Designing a minibinder against a Skp1-related protein

The target is a Skp1-related protein from Caenorhabditis: MELSGERKLRFKTSDGKIIESYENPFKLSQTIKDCLENNGGIPEEIPLESISSTTLKNIIKWLDFYKNLEFEEEVRDEQGHLGTCFLQEFDIKFFSTIDLIEINQILKASKFLDIDRLRRAGCAHMATLIRGSSVEEMKNFFAFDSDDDEEQMA

The starting binder is: EEEEEEEEEEELKEIFLVLAKIARALETGGPGDFVKVFKKILKKFEDVDYLEDLIDFLEYLAENQ

In silico complex, binder last:
Amino acid sequence: MELSGERKLRFKTSDGKIIESYENPFKLSQTIKDCLENNGGIPEEIPLESISSTTLKNIIKWLDFYKNLEFEEEVRDEQGHLGTCFLQEFDIKFFSTIDLIEINQILKASKFLDIDRLRRAGCAHMATLIRGSSVEEMKNFFAFDSDDDEEQMA
Amino acid sequence: EEEEEEEEEEELKEIFLVLAKIARALETGGPGDFVKVFKKILKKFEDVDYLEDLIDFLEYLAENQ
């Protein structure tokens, strides 16, 4: 059985596109690991009905960076919370180049794909932004215009 | 096309405003009742599965400040 060591994964995304990747990056996704294990091999296509190709490509970019790295699981505090030191330099750069609508999609997908480290890094990034922002900065950051929708109506 | 993006953006605005209120209540040492009320409001966004983790991080940050 030669497929197990050099195998490509083909994902059919919610927008109908086929995105190719490999087994190794997806070792970080418990959902995909379980899928492959329960299937007894790699299916021809793995449907991702709730994940767009744009979102999946971003996730693969993150997974590719970490595919050969080992994470040491941090000890949770007495309340079961993980510390903020999850944000490595790559994570900060990764999320900083992505708008919040897409980050939301990435986090929803990371929960479905059970990519625990990506989900926690993204949540830590967003929590830091929320904590570090004044009300005025949040209005500017999200283009809330909390009381003004004129730009969207034009 | 534009409608879908506006709905998602509007949902995120509401979620983040509530999260900002939670964060402020946590930082000021406000009554835990405010945090509980805002958490109840967030439950209507059950399709945003990561919110529990995000709130956990906000609580962690407040405790370590």

All structures and binding effects here are model predictions, not experimental findings.

Does L54I/D56T help or harm the binder, compared with the incumbent, our best design so far? It harms predicted binding badly, and the mutant finds no reliable pose. In the binder's third helix, L54 lies against the target's C123, M126 and A127, and D56 against its H81. Both replacements branch next to the backbone, which may suit the helix and this surface poorly.

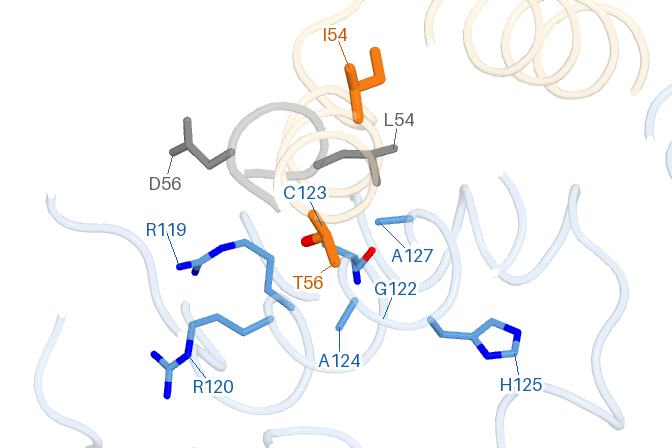
L54I/D56T laid onto the incumbent's pose near target R119, C123 and A127, with old side chains gray, new ones orange and target residues blue. Only one of the repeated predictions is pictured each time, with dashes for its possible hydrogen bonds; the discussion ignores those that don't recur across predictions.

Which way does binding move with K13R/F57P? Downward: it is predicted to weaken, with no dependable pose. K13, in the first helix, touches the target's F144, while F57 rests on the target's F86, R120, C123 and A124. Arginine keeps the charge, so proline, which removes the ring and disrupts helices, is the likelier culprit.

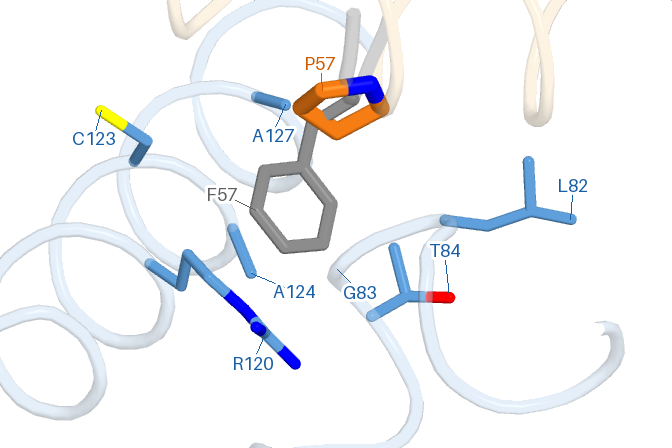
F57P near target R120, C123 and A124.

True or false: does E8Y/L54V leave the binder worse off? True, and by a wide predicted margin, with its placement uncertain. Tyrosine may disturb E8's hydrogen bond to the target's Q105, and valine probably falls short of the surface L54 covers.

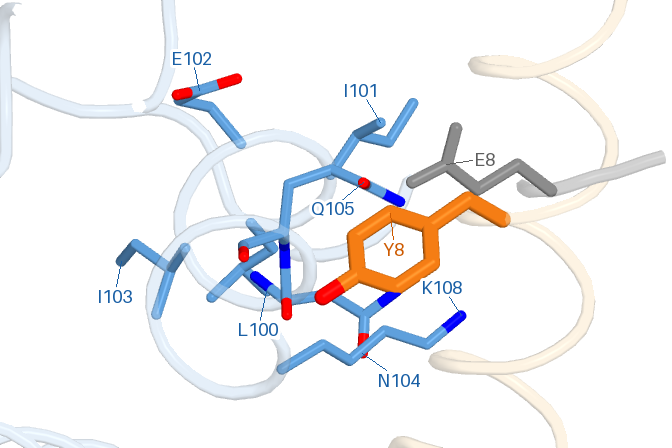
E8Y overlaid near target N104, Q105 and K108.

Is K13I/F16N a help or a harm? A serious harm, the model predicts, and no convincing complex forms. Besides changing the residue beside the target's F144, the mutant removes F16 from a greasy patch of target M126, I130, M138 and F142. Small, polar asparagine seems a poor substitute there.

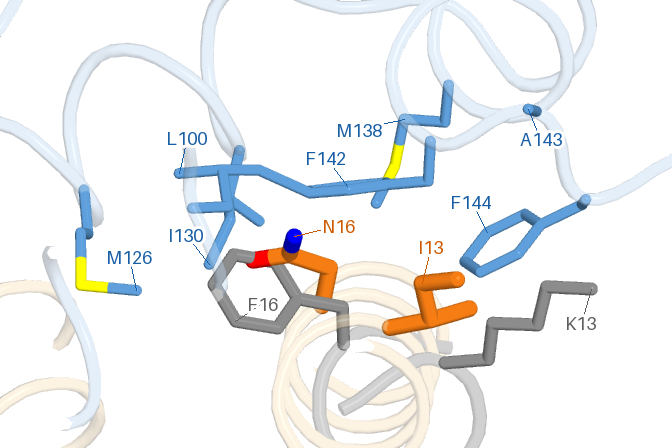
K13I/F16N overlaid near target M126, I130, M138, F142 and F144.

In which direction does L12F/D49V/Q65N take binding? Sharply down in the prediction, with no settled pose. L12 touches the target's I101 and N104, while the loop residues D49 and Q65 touch its K111 and R131, respectively. Removing a negative charge beside K111 could hurt, but this mutant cannot separate the three swaps.

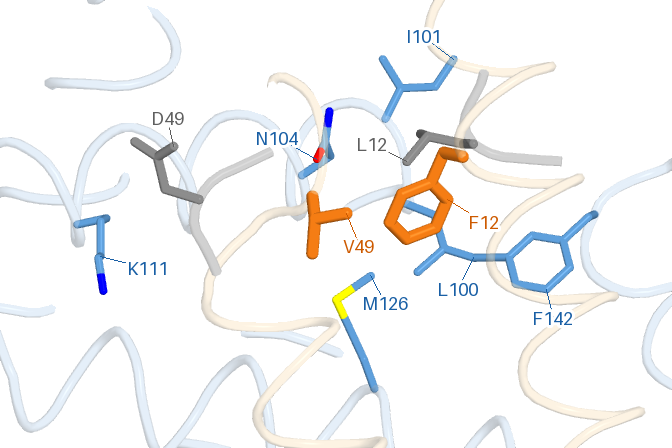
L12F/D49V overlaid near target I101, N104 and K111.

Is it true that L12F/F57M/A62I weakens binding? No, predicted binding improves, and this becomes the incumbent. F12 keeps leucine's partners and adds the target's L100, M126 and F142, suggesting that the ring fills spare hydrophobic space. M57 trades the target's F86 for L82, and I62, like alanine, only grazes its R131. Elsewhere, binder E8 gains a salt bridge to target K108, and binder R24 a hydrogen bond to the target's R131 backbone. The credit is shared, but L12F evidently need not harm, which points to its companions in the previous mutant.

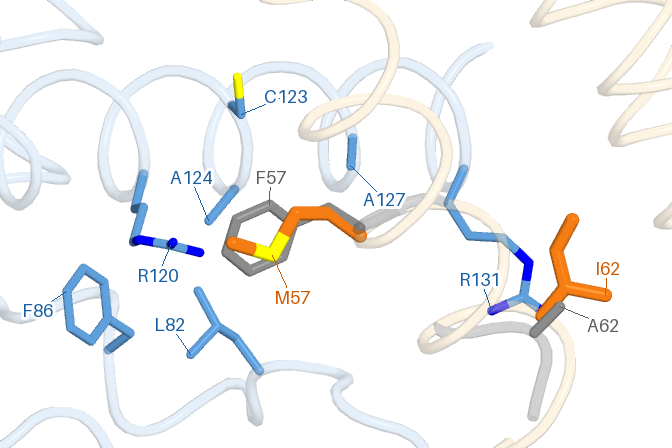
F57M/A62I near target L82, F86, C123 and R131.

Does K13D/L17M help or harm? It does heavy harm to predicted binding, leaving no trustworthy pose. K13 now lies against the target's I101, F142 and F144, and L17 against its M138. Short, charged aspartate probably cannot stand in for lysine's long carbon stem, though methionine may contribute too.

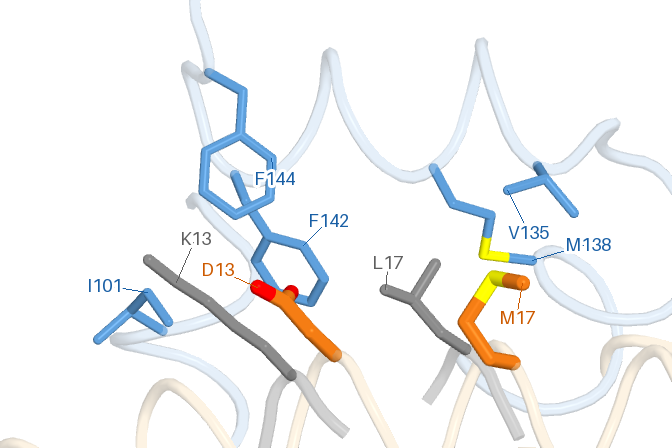
K13D/L17M overlaid near target I101, M138, F142 and F144.

Up or down with F16D/L17F? Far down, by prediction, and the binder is no longer placed with confidence. Aspartate would bury a charge where F16 meets the target's L100, M126, I130, M138 and F142. A ring at neighboring position 17 does not rescue it.

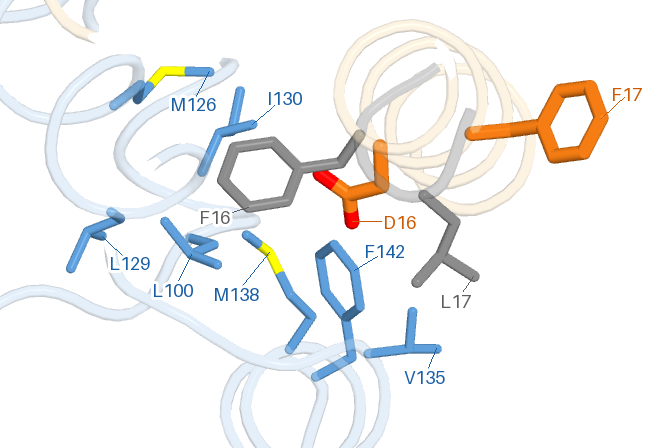
F16D/L17F overlaid near target M126, I130, M138 and F142.

True or false: does F12Y/E27Y bind less well than the incumbent? True, much less well in the model, with no clear pose. Tyrosine adds a hydroxyl to F12's largely oily site, and losing E27 removes a salt bridge to the target's R131. Either could be costly.

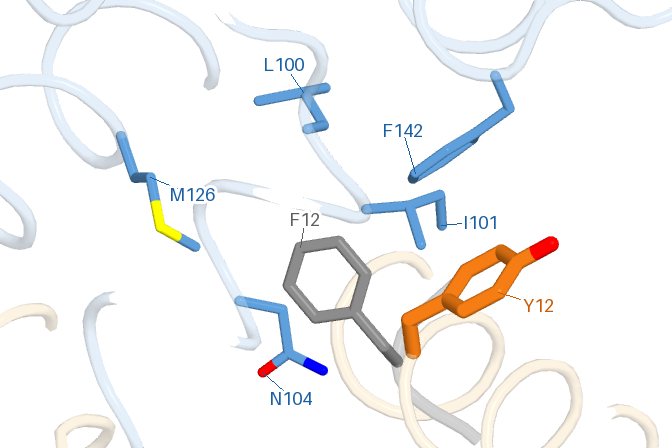
F12Y overlaid near target L100, I101, M126 and F142.

Will L19Q/I62R help the binder or harm it? Expect considerable harm, as no firm pose emerges. Glutamine puts a polar group where L19 meets the target's I130. Arginine brings positive charge near the target's R131, which I62 only brushes, and may be repelled.

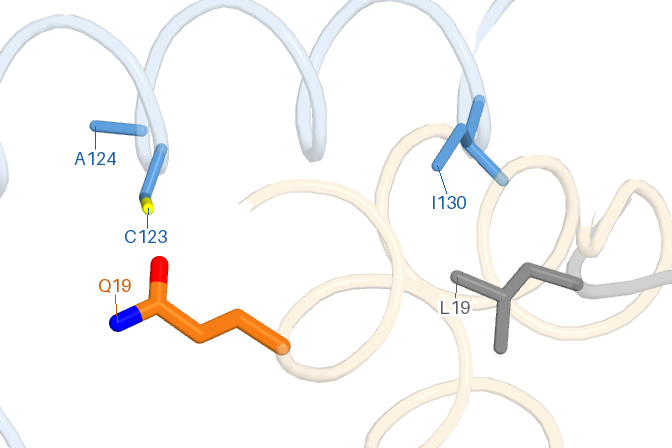
L19Q overlaid near target I130.

Where does L19V/R24P send binding? Steeply downward in the prediction, without a credible pose. Valine shortens the side chain touching the target's I130. Proline cannot make R24's hydrogen bonds to the backbone of target I130, R131 and S133, and may also bend the first helix.

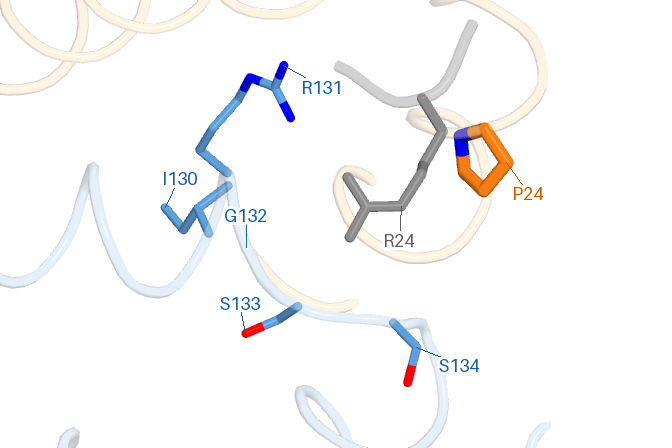
R24P near target I130, R131 and S133.

Is it true that K13M/E27Q/Y60Q sets the binder back? Yes, predicted binding falls greatly and the pose is unresolved. Methionine removes K13's charge, glutamine cannot form E27's salt bridge to target R131, and Y60 only skims target G83 and T84. These contacts do not readily explain so large a drop.

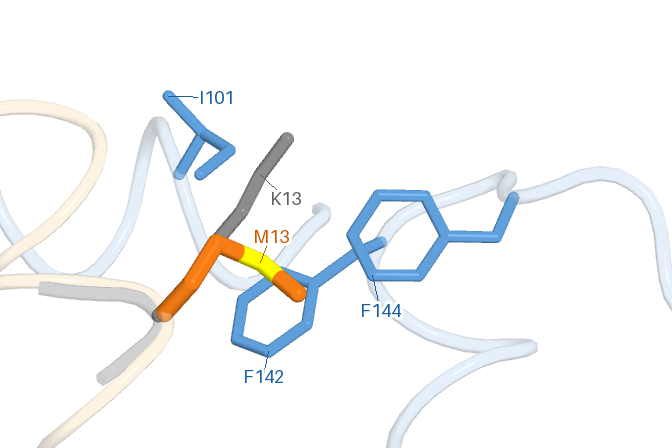
K13M overlaid near target I101, F142 and F144.

Does Y50F/M57Q help or harm? It harms modelled binding severely, and no reliable pose remains. Y50, in the third helix, hydrogen-bonds to the target's N104 while lying against its L107, K108, R119 and C123. Phenylalanine lacks the hydroxyl, and glutamine makes position 57 polar beside target C123 and A124, so two supports may weaken together.

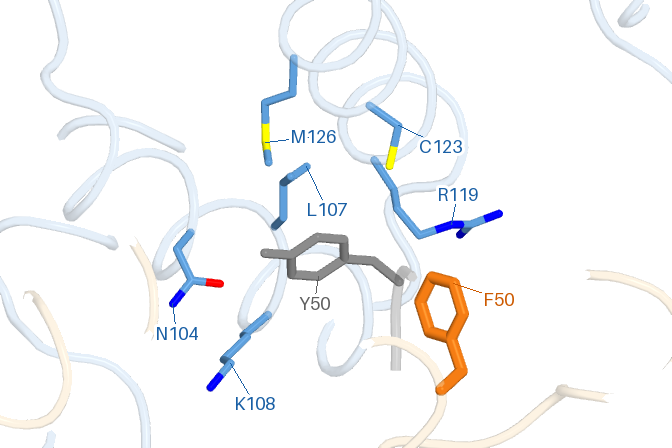
Y50F overlaid near target N104, L107 and K108.

Which way does F12D/R24Q shift binding? A long way down, the model says, with the binder's position in doubt. Aspartate puts a charge beside the target's L100, I101 and M126, and glutamine probably cannot reproduce R24's reach to the target backbone.

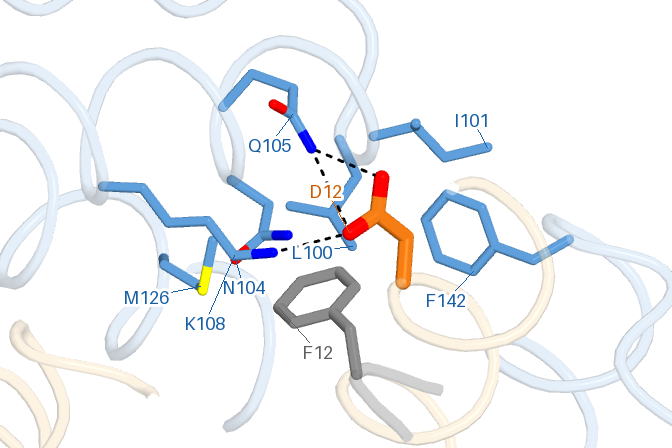
F12D near target L100, I101, M126 and F142.

True or false: does E8A/Y50M/E59T cost the binder? True, the predicted cost is large, and no dependable complex appears. Alanine gives up E8's salt bridge to the target's K108, and methionine has neither Y50's ring nor its hydroxyl. E59 has no lasting target contact, so the other two swaps are the stronger suspects.

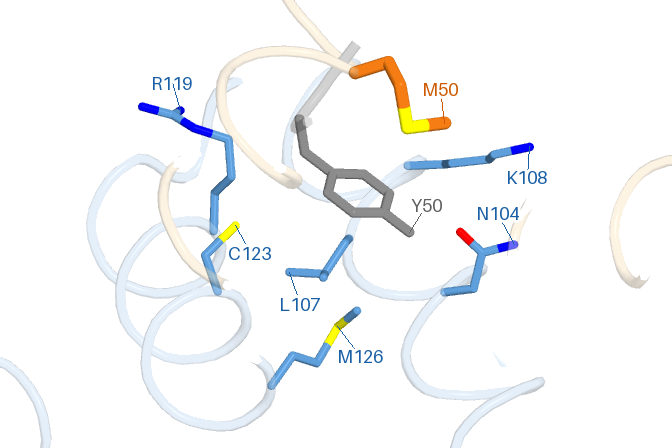
Y50M overlaid near target N104, L107 and K108.

Is D56E/L61Q a help or a harm? A help to predicted binding, so it becomes the incumbent. Neither residue at position 56 touches the target consistently. L61 lay against the target's A127, with a backbone hydrogen bond to its R131. Q61 keeps the A127 contact and both leans on and hydrogen-bonds to R131, while binder I62 settles against R131 too. Binder K13 loses target I101, and R24 loses its bond to the R131 backbone. An amide plausibly suits this polar edge, although E56 might also steady the helix.

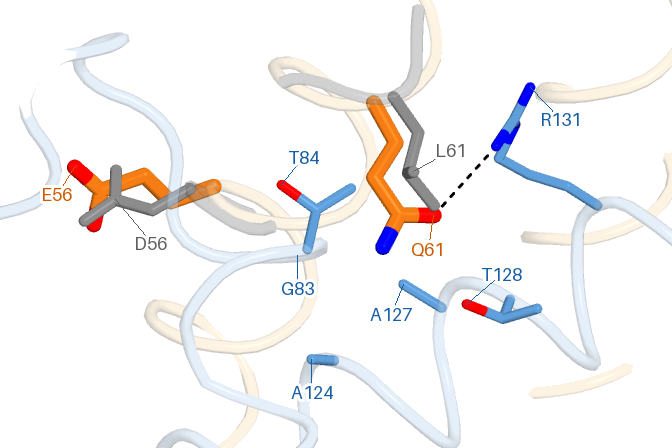
D56E/L61Q near target A127, T128 and R131.

In which direction does binding go with A20V/E63R? Upward in the prediction, and both swaps are carried forward. A20 touched the target's M138, whereas V20 reaches its I130, S133, S134 and V135. Binder L17 gains target V135 and K139, and R24 gains a hydrogen bond to the target's I130 backbone. Position 63 has no steady contact before or after, so better filling by valine is the likelier, though unproven, explanation.

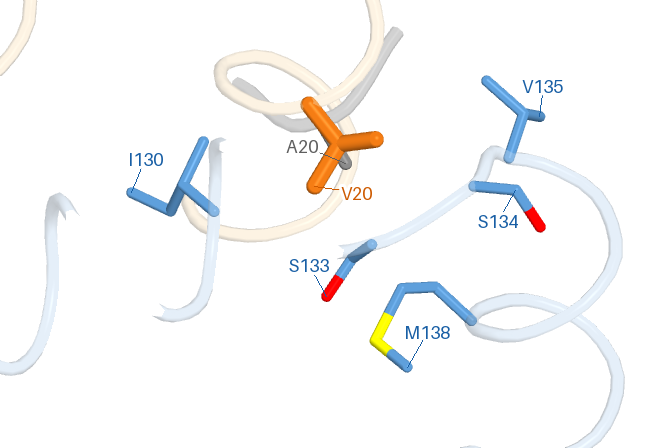
A20V near target I130, S133, V135 and M138.

Is it true that E10L/L17I/Y50F binds less well than the incumbent? Yes, far less well by prediction. L10 gains a contact with the target's F144, and I17 shifts from target V135 and K139 to M138, K139, F142 and F144. F50 keeps tyrosine's packing but loses the hydrogen bond to target N104. Binder E8 and R24 also lose hydrogen bonds, to target Q105 and the I130 backbone respectively. The added greasy contact apparently cannot repay these polar losses.

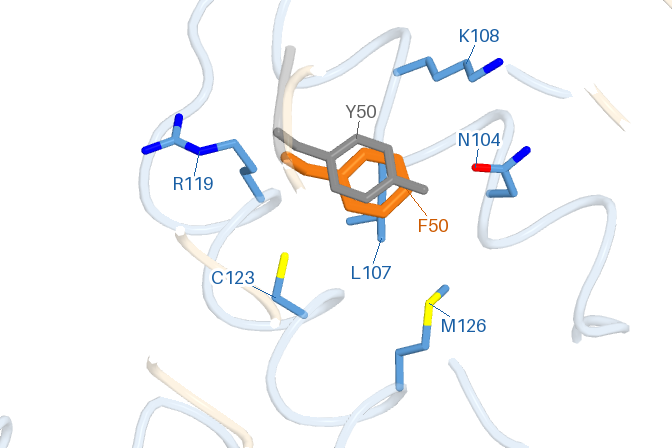
Y50F near target N104, L107, K108 and C123.

The best design overall carries L12F/A20V/D56E/F57M/L61Q/A62I/E63R, has a confidently modelled interface, and is predicted to bind far better than the start: EEEEEEEEEEEFKEIFLVLVKIARALETGGPGDFVKVFKKILKKFEDVDYLEDLIEMLEYQIRNQ

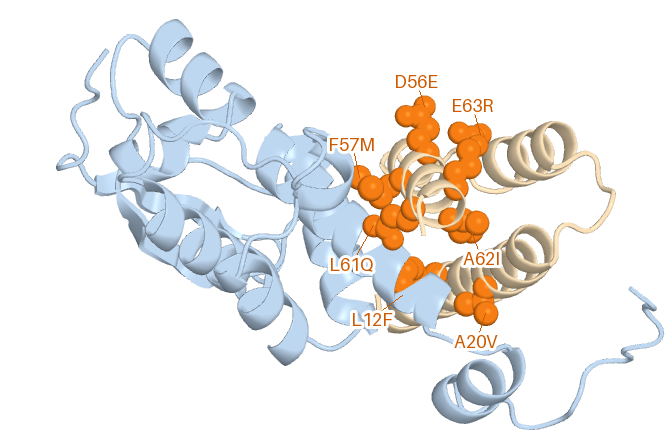
The final complex, with the target pale blue, the binder pale orange and side chains that differ from the start as orange spheres.

What does this target want? The predictions favor a hydrophobic core supplied by two binder helices. In the first, phenylalanines at 12 and 16 cover the target surface around L100 and M126, while L17, L19 and V20 extend the packing toward target I130 and V135. In the third, L54, M57 and L58 lie around target C123, A127 and I130.

Around that core, the predictions favor well-placed polar groups: binder E8 facing target Q105 and K108, Y50 bonding to target N104, D53 pairing with target R119, R24 reaching the target backbone, and Q61 bonding to target R131. Keeping K13 and D49 is also the safer choice. The models disfavor mutants with polar or charged residues at 12, 16 or 19, prolines in the contact helices, isoleucine or valine at 54, or no hydroxyl at 50. Since every mutant combines swaps, these preferences are inferences rather than verdicts on single residues.